The target is coenzyme PQQ synthesis protein D (PqqD) from Actinomycetes: MERIEVDLHDRGNAAVLRLPPRRFPGVLIQGDSLSVLREDVELVRAALRAGDLVTAREWADHLGAELDALLGHYVAVLDRDGITLPFVRPPPPPGPTAGPAPDWAGDGG

The starting design is a 65-residue minibinder: SSLVRRAYMKNPTPEDQREELREIIQQFEWRLANAGDDDEAEIARIKARFELLLKPLLRRVAAAQ

Computed backbone of the complex, before any changes:
Amino acid sequence: MERIEVDLHDRGNAAVLRLPPRRFPGVLIQGDSLSVLREDVELVRAALRAGDLVTAREWADHLGAELDALLGHYVAVLDRDGITLPFVRPPPPPGPTAGPAPDWAGDGG
Amino acid sequence: SSLVRRAYMKNPTPEDQREELREIIQQFEWRLANAGDDDEAEIARIKARFELLLKPLLRRVAAAQ
């Protein structure tokens, strides 16, 4: 067993930390979460082999949501800590609200 | 036995269906136990996946009635 110091940016279930000598932080994926990601891919593949496109779409959407949650969390932590993303910033998902409220209530300009 | 293989098993018996249900419930319980109590979004995704696994099983059981 090796013990090392790391830069801990977030401690949650998907911890965000930088292992020396890495330049950018990584995200820690729990082993059960990793196993589920693999199973979700296999469920998409099995549905496609069976010609069941509705089921394949449902599993692909769920897998996408799991990955979007991980990536969104990583981006938010790096933004909070002022670290440049090591990839092209993904577009935000469509939201239920068109945009932020007008800013004149809080802005003297 | 993989949940993937069970989900697409040909001619499942009632015992096969009970084993599939048992595995689905076991995975759900393990994932809830490892999730943070304060991560409502993760808990919601764990529940959503549980429902996705159950849907075809319950449909097959209902069709056999």

The site on PqqD is mostly helical and rich in acidic residues, including Asp32, Glu39, Asp40, Glu58 and Glu66. Val36, Leu43, Trp59 and His62 offer surfaces to pack against, while Gly12, Asn13 and Asp52 lie in loops.

All structures and binding effects here are computed estimates, and none has been tested by experiment. Each step changes the binder and is compared with the parent sequence, the best design up to that point.

## Step 1: Position 36

Q: What does Gly36→Asp do in a binder loop?

A: It is predicted to improve binding. The starting design has no reliable placement on the target, whereas Asp36 now grazes target Asn13. So faint a contact explains little, though replacing glycine may restrain the loop. The change is carried forward.

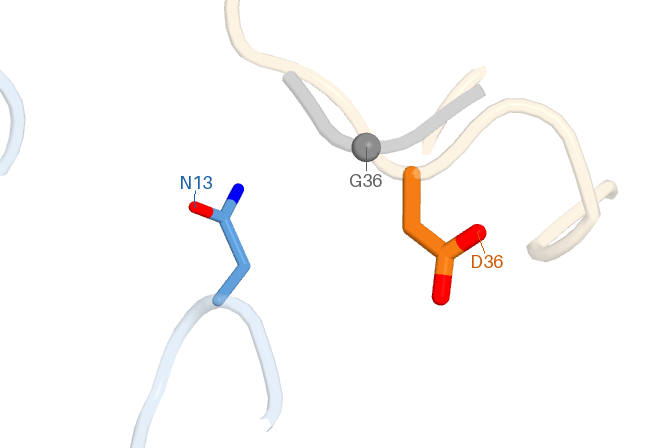
Gly36→Asp beside target Asn13, with the old residue gray, the new one orange and the target blue. These views use one predicted model apiece and draw its polar contacts as dashes; the discussion ignores those that don't recur across predictions.

## Step 2: Positions 45 and 49

Q: How do Arg45→Tyr and Arg49→Gln fare together in helix 3?

A: Predicted binding is greatly reduced, and the parent sequence stays. Arg45 forms a salt bridge with target Glu66, and Arg49 with target Glu39 and Asp40. With neutral replacements, the binder has no dependable docking position. Lost charge pairing is the likely cause, though neither change is isolated.

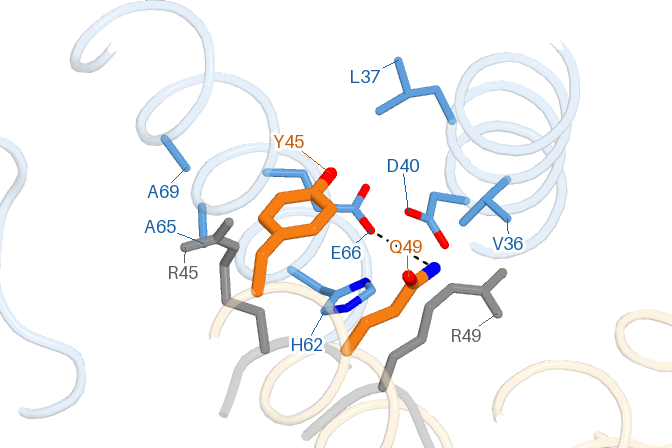
Arg45→Tyr and Arg49→Gln near target Val36, Asp40, His62 and Glu66.

## Step 3: Positions 3 and 42

Q: What about Leu3→Ile in helix 1 with Glu42→Tyr in helix 3?

A: The modelled interface improves, and both changes are kept. Either residue at position 3 rests against target Glu39. Glu42 hydrogen-bonds to target Asn13, whereas Tyr42 lies against it and bonds to target Ser33. Binder Arg31 also gains a bond to that serine, losing its salt bridge to target Glu66. Removing an acid near an acidic surface may help, but the credit belongs to the pair.

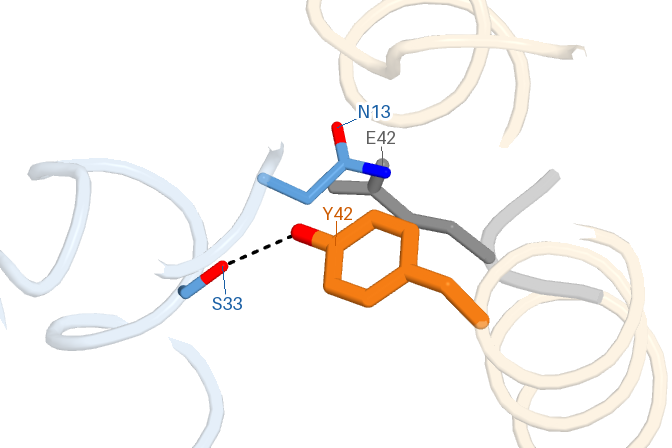
Glu42→Tyr with target Asn13 and Ser33.

## Step 4: Position 49

Q: What follows from Arg49→Glu in helix 3?

A: The design is predicted to bind worse, so arginine stays. Glu49 still meets target Val36, Trp59 and His62, even hydrogen-bonding to the histidine. However, it puts negative charge beside target Glu39 and Asp40, probably turning attraction into repulsion.

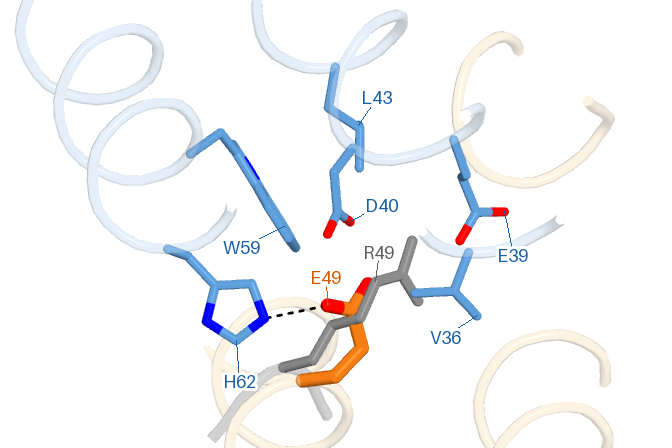
Arg49→Glu among target Val36, Glu39, Asp40, Trp59 and His62.

## Step 5: Position 30

Q: How does the complex respond to Trp30→Gln in helix 2?

A: The change is predicted to stabilize it and joins the parent sequence. Neither side chain touches the target consistently, but neighbouring binder Arg31 gains a salt bridge to target Asp32. The benefit may therefore be indirect.

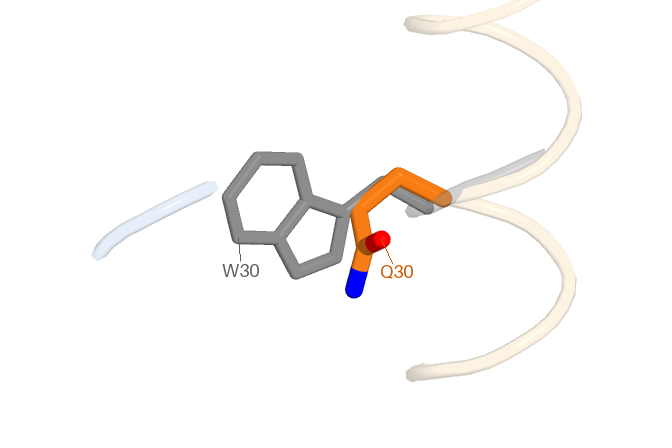
Trp30→Gln, with no target residue near enough to draw.

## Step 6: Position 31

Q: What happens with Arg31→Tyr in helix 2?

A: The calculation strongly disfavors it, and it is dropped. Arg31 pairs with target Asp32, hydrogen-bonds to target Ser33 and leans on target Val36. With tyrosine, the binder cannot be placed reliably, suggesting that a neutral ring cannot stand in for the flexible, charged side chain.

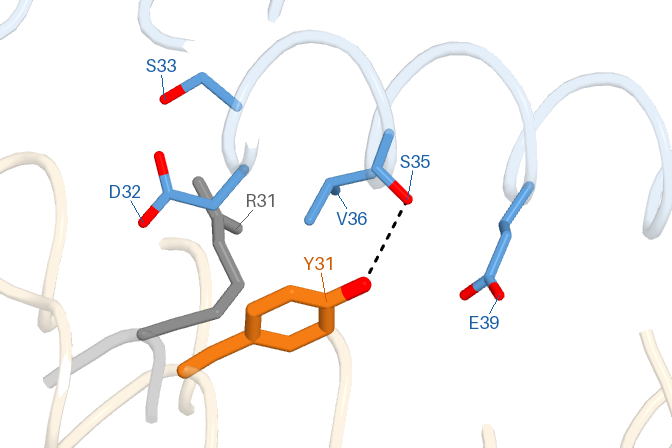
Arg31→Tyr near target Asp32, Ser33 and Val36.

## Step 7: Position 45

Q: Where does Arg45→His in helix 3 leave the design?

A: It is predicted to bind far worse, and Arg45 remains. Arginine lies against target Glu66 and Ala69, forming a salt bridge with the glutamate. With histidine, no convincing binding arrangement emerges. Being shorter and mostly uncharged, it probably cannot sustain that pairing.

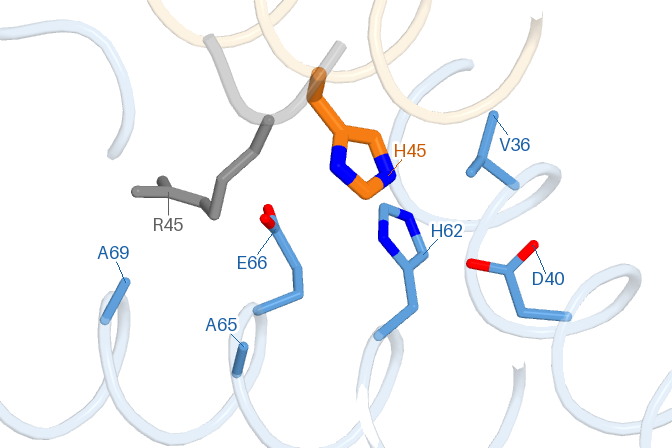
Arg45→His near target Ala65, Glu66 and Ala69.

## Step 8: Position 36

Q: What is the effect of Asp36→His in the loop?

A: Predicted binding is essentially unchanged, so Asp36 stays. Histidine keeps the backbone hydrogen bond to target Asn13 and adds packing against target Gly12 and Asn13. A backbone bond needs no particular side chain, which may explain the tolerance.

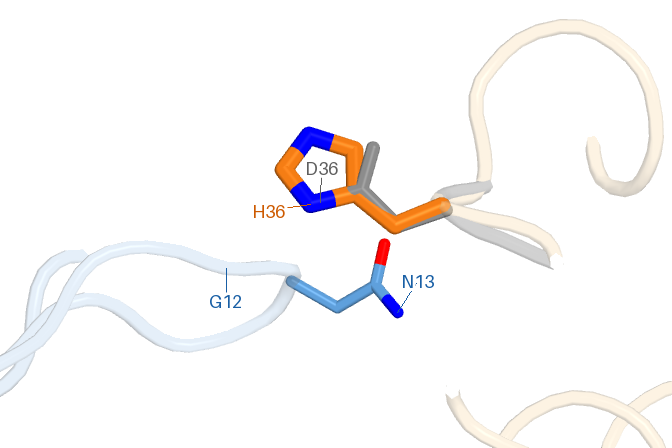
Asp36→His beside target Gly12 and Asn13.

## Step 9: Position 31

Q: How does Arg31→Ile fare in helix 2?

A: The modelled interface deteriorates sharply, and the change is discarded. Isoleucine preserves packing against target Val36 but loses the links to target Asp32 and Ser33. Binder Tyr42 also loses its bond to that serine. Hydrophobic contact alone seems insufficient here.

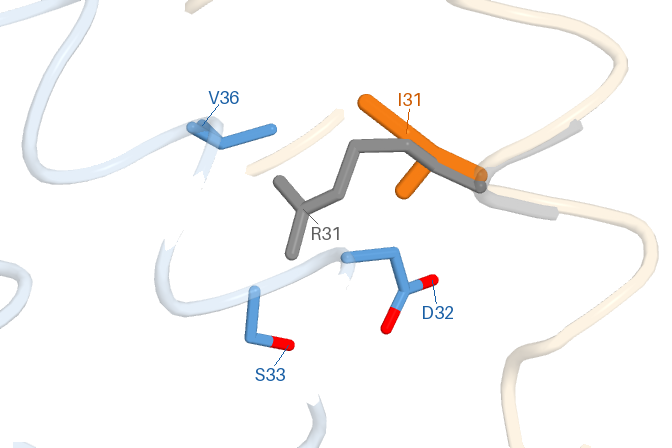
Arg31→Ile with target Asp32, Ser33 and Val36.

## Step 10: Positions 36 and 53

Q: What comes of combining Asp36→Leu in the loop with Leu53→Glu in helix 3?

A: The pair is predicted to destabilize the complex and is not kept. Leu36 retains the backbone bond to target Asn13 and adds packing there and at target Gly12. Glu53, like leucine, contacts target Trp59. An acid may suit that aromatic patch poorly, but the two effects cannot be separated.

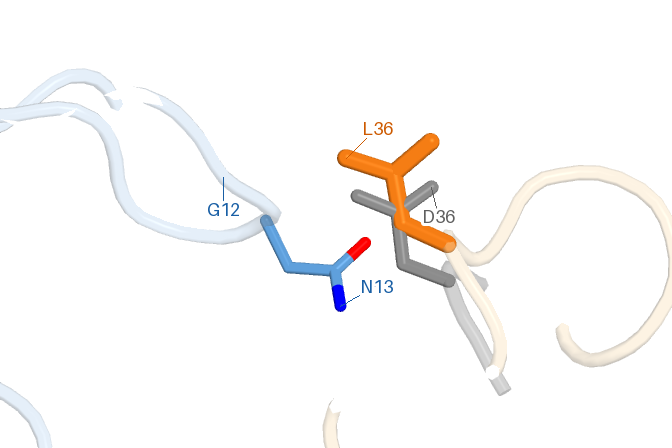
Asp36→Leu beside target Gly12 and Asn13.

## Step 11: Positions 36 and 52

Q: And Asp36→Pro in the loop with Leu52→Phe in helix 3?

A: Predicted binding falls steeply, so the parent sequence stands. Proline, which lacks an amide hydrogen and constrains the backbone, loses the bond to target Asn13. Phe52 keeps leucine's partners, target Glu58, Trp59 and His62, while binder Arg31, Arg45 and Arg49 each lose some contact. A distorted loop, a bulkier ring or both could be responsible.

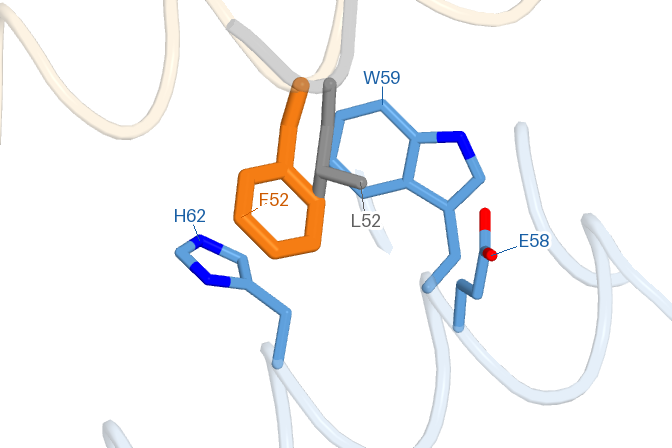
Leu52→Phe against target Glu58, Trp59 and His62.

## Step 12: Positions 31 and 53

Q: What do Arg31→Gln in helix 2 and Leu53→Arg in helix 3 do together?

A: They are disfavored by the calculation, and neither is retained. Gln31 touches target Val36 but lacks arginine's bonds to target Asp32 and Ser33. Arg53 keeps the contact with target Trp59 without gaining a salt bridge. Net charge is preserved, so where the charge sits appears to matter.

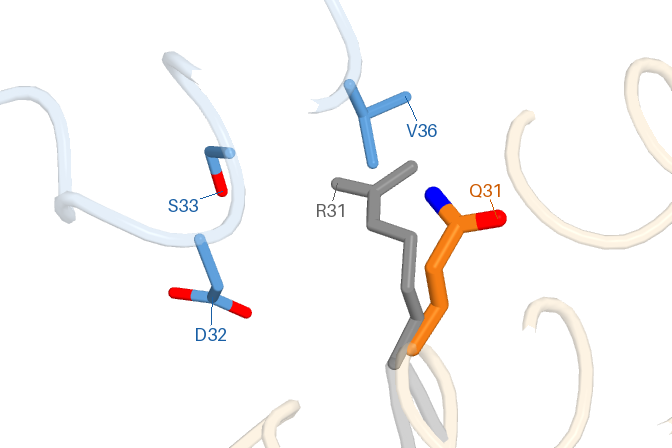
Arg31→Gln with target Asp32, Ser33 and Val36.

## Step 13: Position 56

Q: What does Pro56→Ile do in helix 3?

A: This design is predicted to bind better and becomes the parent sequence. Proline makes no lasting target contact, whereas isoleucine settles against target Thr55 and Trp59. Elsewhere, binder Tyr8 reaches target Asp52, and binder Asp39 bonds to target Asn13. Added hydrophobic packing and a more regular helix plausibly both contribute.

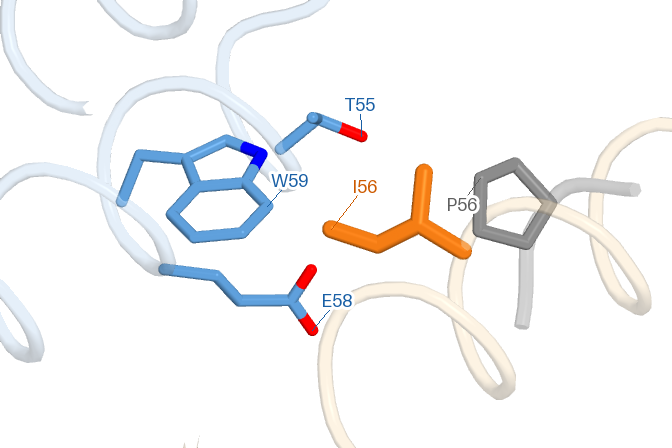
Pro56→Ile near target Thr55, Glu58 and Trp59.

## Step 14: Positions 31 and 42

Q: How do Arg31→Trp in helix 2 and Tyr42→Gln in helix 3 fare?

A: They are predicted to destabilize the complex greatly and are set aside. Trp31 still contacts target Val36, and Gln42 target Asn13. The salt bridge to target Asp32 disappears, however, and neither position bonds to target Ser33. Losing this polar network is a likely explanation.

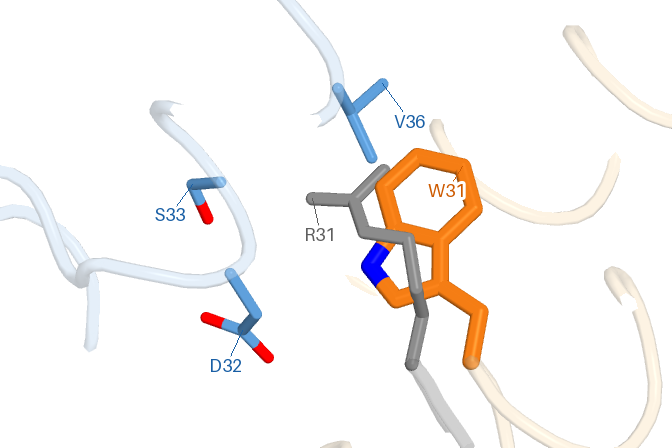
Arg31→Trp with target Asp32, Ser33 and Val36.

## Step 15: Positions 31 and 42

Q: What if the same positions take Arg31→Gln and Tyr42→Glu?

A: The modelled interface deteriorates severely, and the parent sequence stays. Gln31 keeps target Val36, and Glu42 hydrogen-bonds to target Asn13, but their predecessors' links to target Asp32 and Ser33 are gone. Removing a positive charge while adding a negative one probably suits this acidic site poorly.

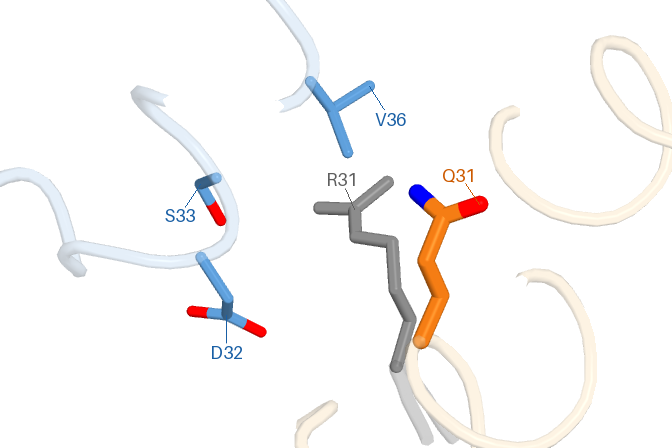
Arg31→Gln beside target Asp32, Ser33 and Val36.

## Step 16: Position 7

Q: What results from Ala7→Ile in helix 1?

A: Predicted binding is reduced, so alanine remains. Both residues only brush target Leu43, and binder Tyr8 loses its contact with target Asp52. The added bulk may disturb its neighbour, though the direct contacts offer no explanation.

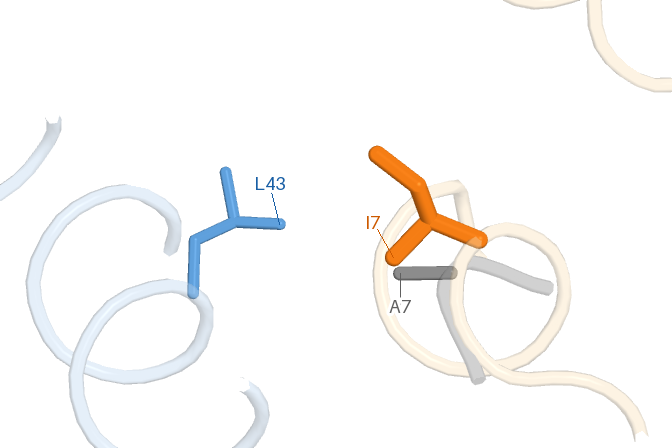
Ala7→Ile near target Leu43.

## Step 17: Position 31

Q: What does Arg31→Val do in helix 2?

A: It is heavily disfavored by the calculation, and arginine stays. Valine loses the bonds to target Asp32 and Ser33 and scarcely reaches target Val36. It appears to lack both the length and the polar tip this position calls for.

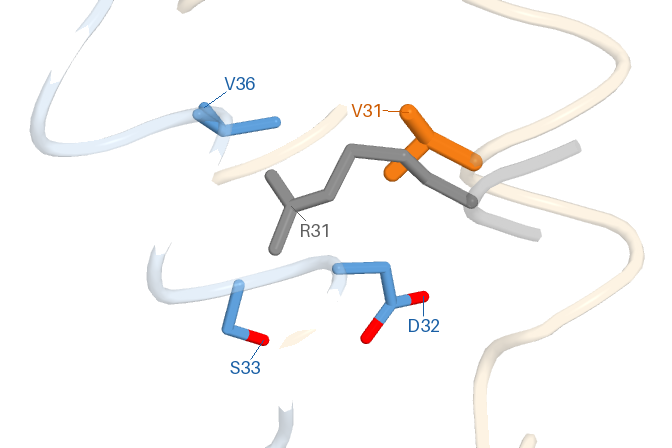
Arg31→Val with target Asp32, Ser33 and Val36.

## The resulting design

The best design overall comes from step 13: SSIVRRAYMKNPTPEDQREELREIIQQFEQRLANADDDDEAYIARIKARFELLLKILLRRVAAAQ

It carries Leu3→Ile, Trp30→Gln, Gly36→Asp, Glu42→Tyr and Pro56→Ile. It is predicted to bind far better than the start, and its interface is modelled with confidence.

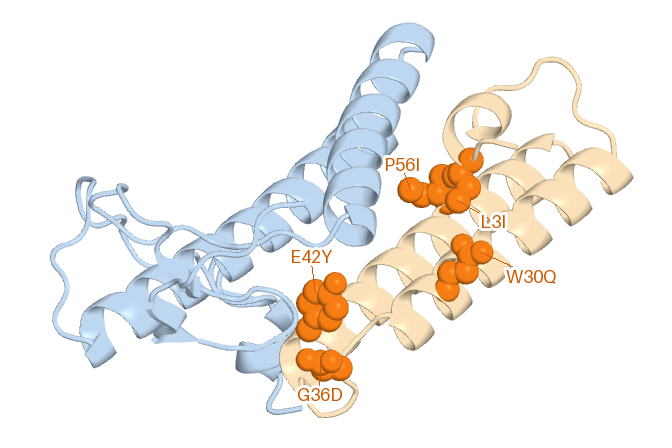
The final complex, with the target pale blue, the binder pale orange and side chains that differ from the start as orange spheres.

## What this target wants

The predictions favor long, positive side chains placed against the target's acids: binder Arg31 at target Asp32, Arg45 at target Glu66, and Arg49 at target Glu39 and Asp40. In the model, binder Lys55 and Arg59 extend this pattern to target Glu58, though neither is varied.

Around target Trp59, the favored design has aliphatic side chains at binder positions 52, 53 and 56, with only Ile56 tested alone. Binder Tyr42 spans target Asn13 and Ser33, though its support comes from paired changes. At binder position 36, aspartate and histidine serve about equally, both keeping the backbone bond to target Asn13.

The calculations argue against replacing the arginines at 31, 45 and 49, even when packing survives, and against facing target acids with another acid. They also disfavor isoleucine at binder position 7 and, less certainly, proline at 36, phenylalanine at 52 and charged residues at 53.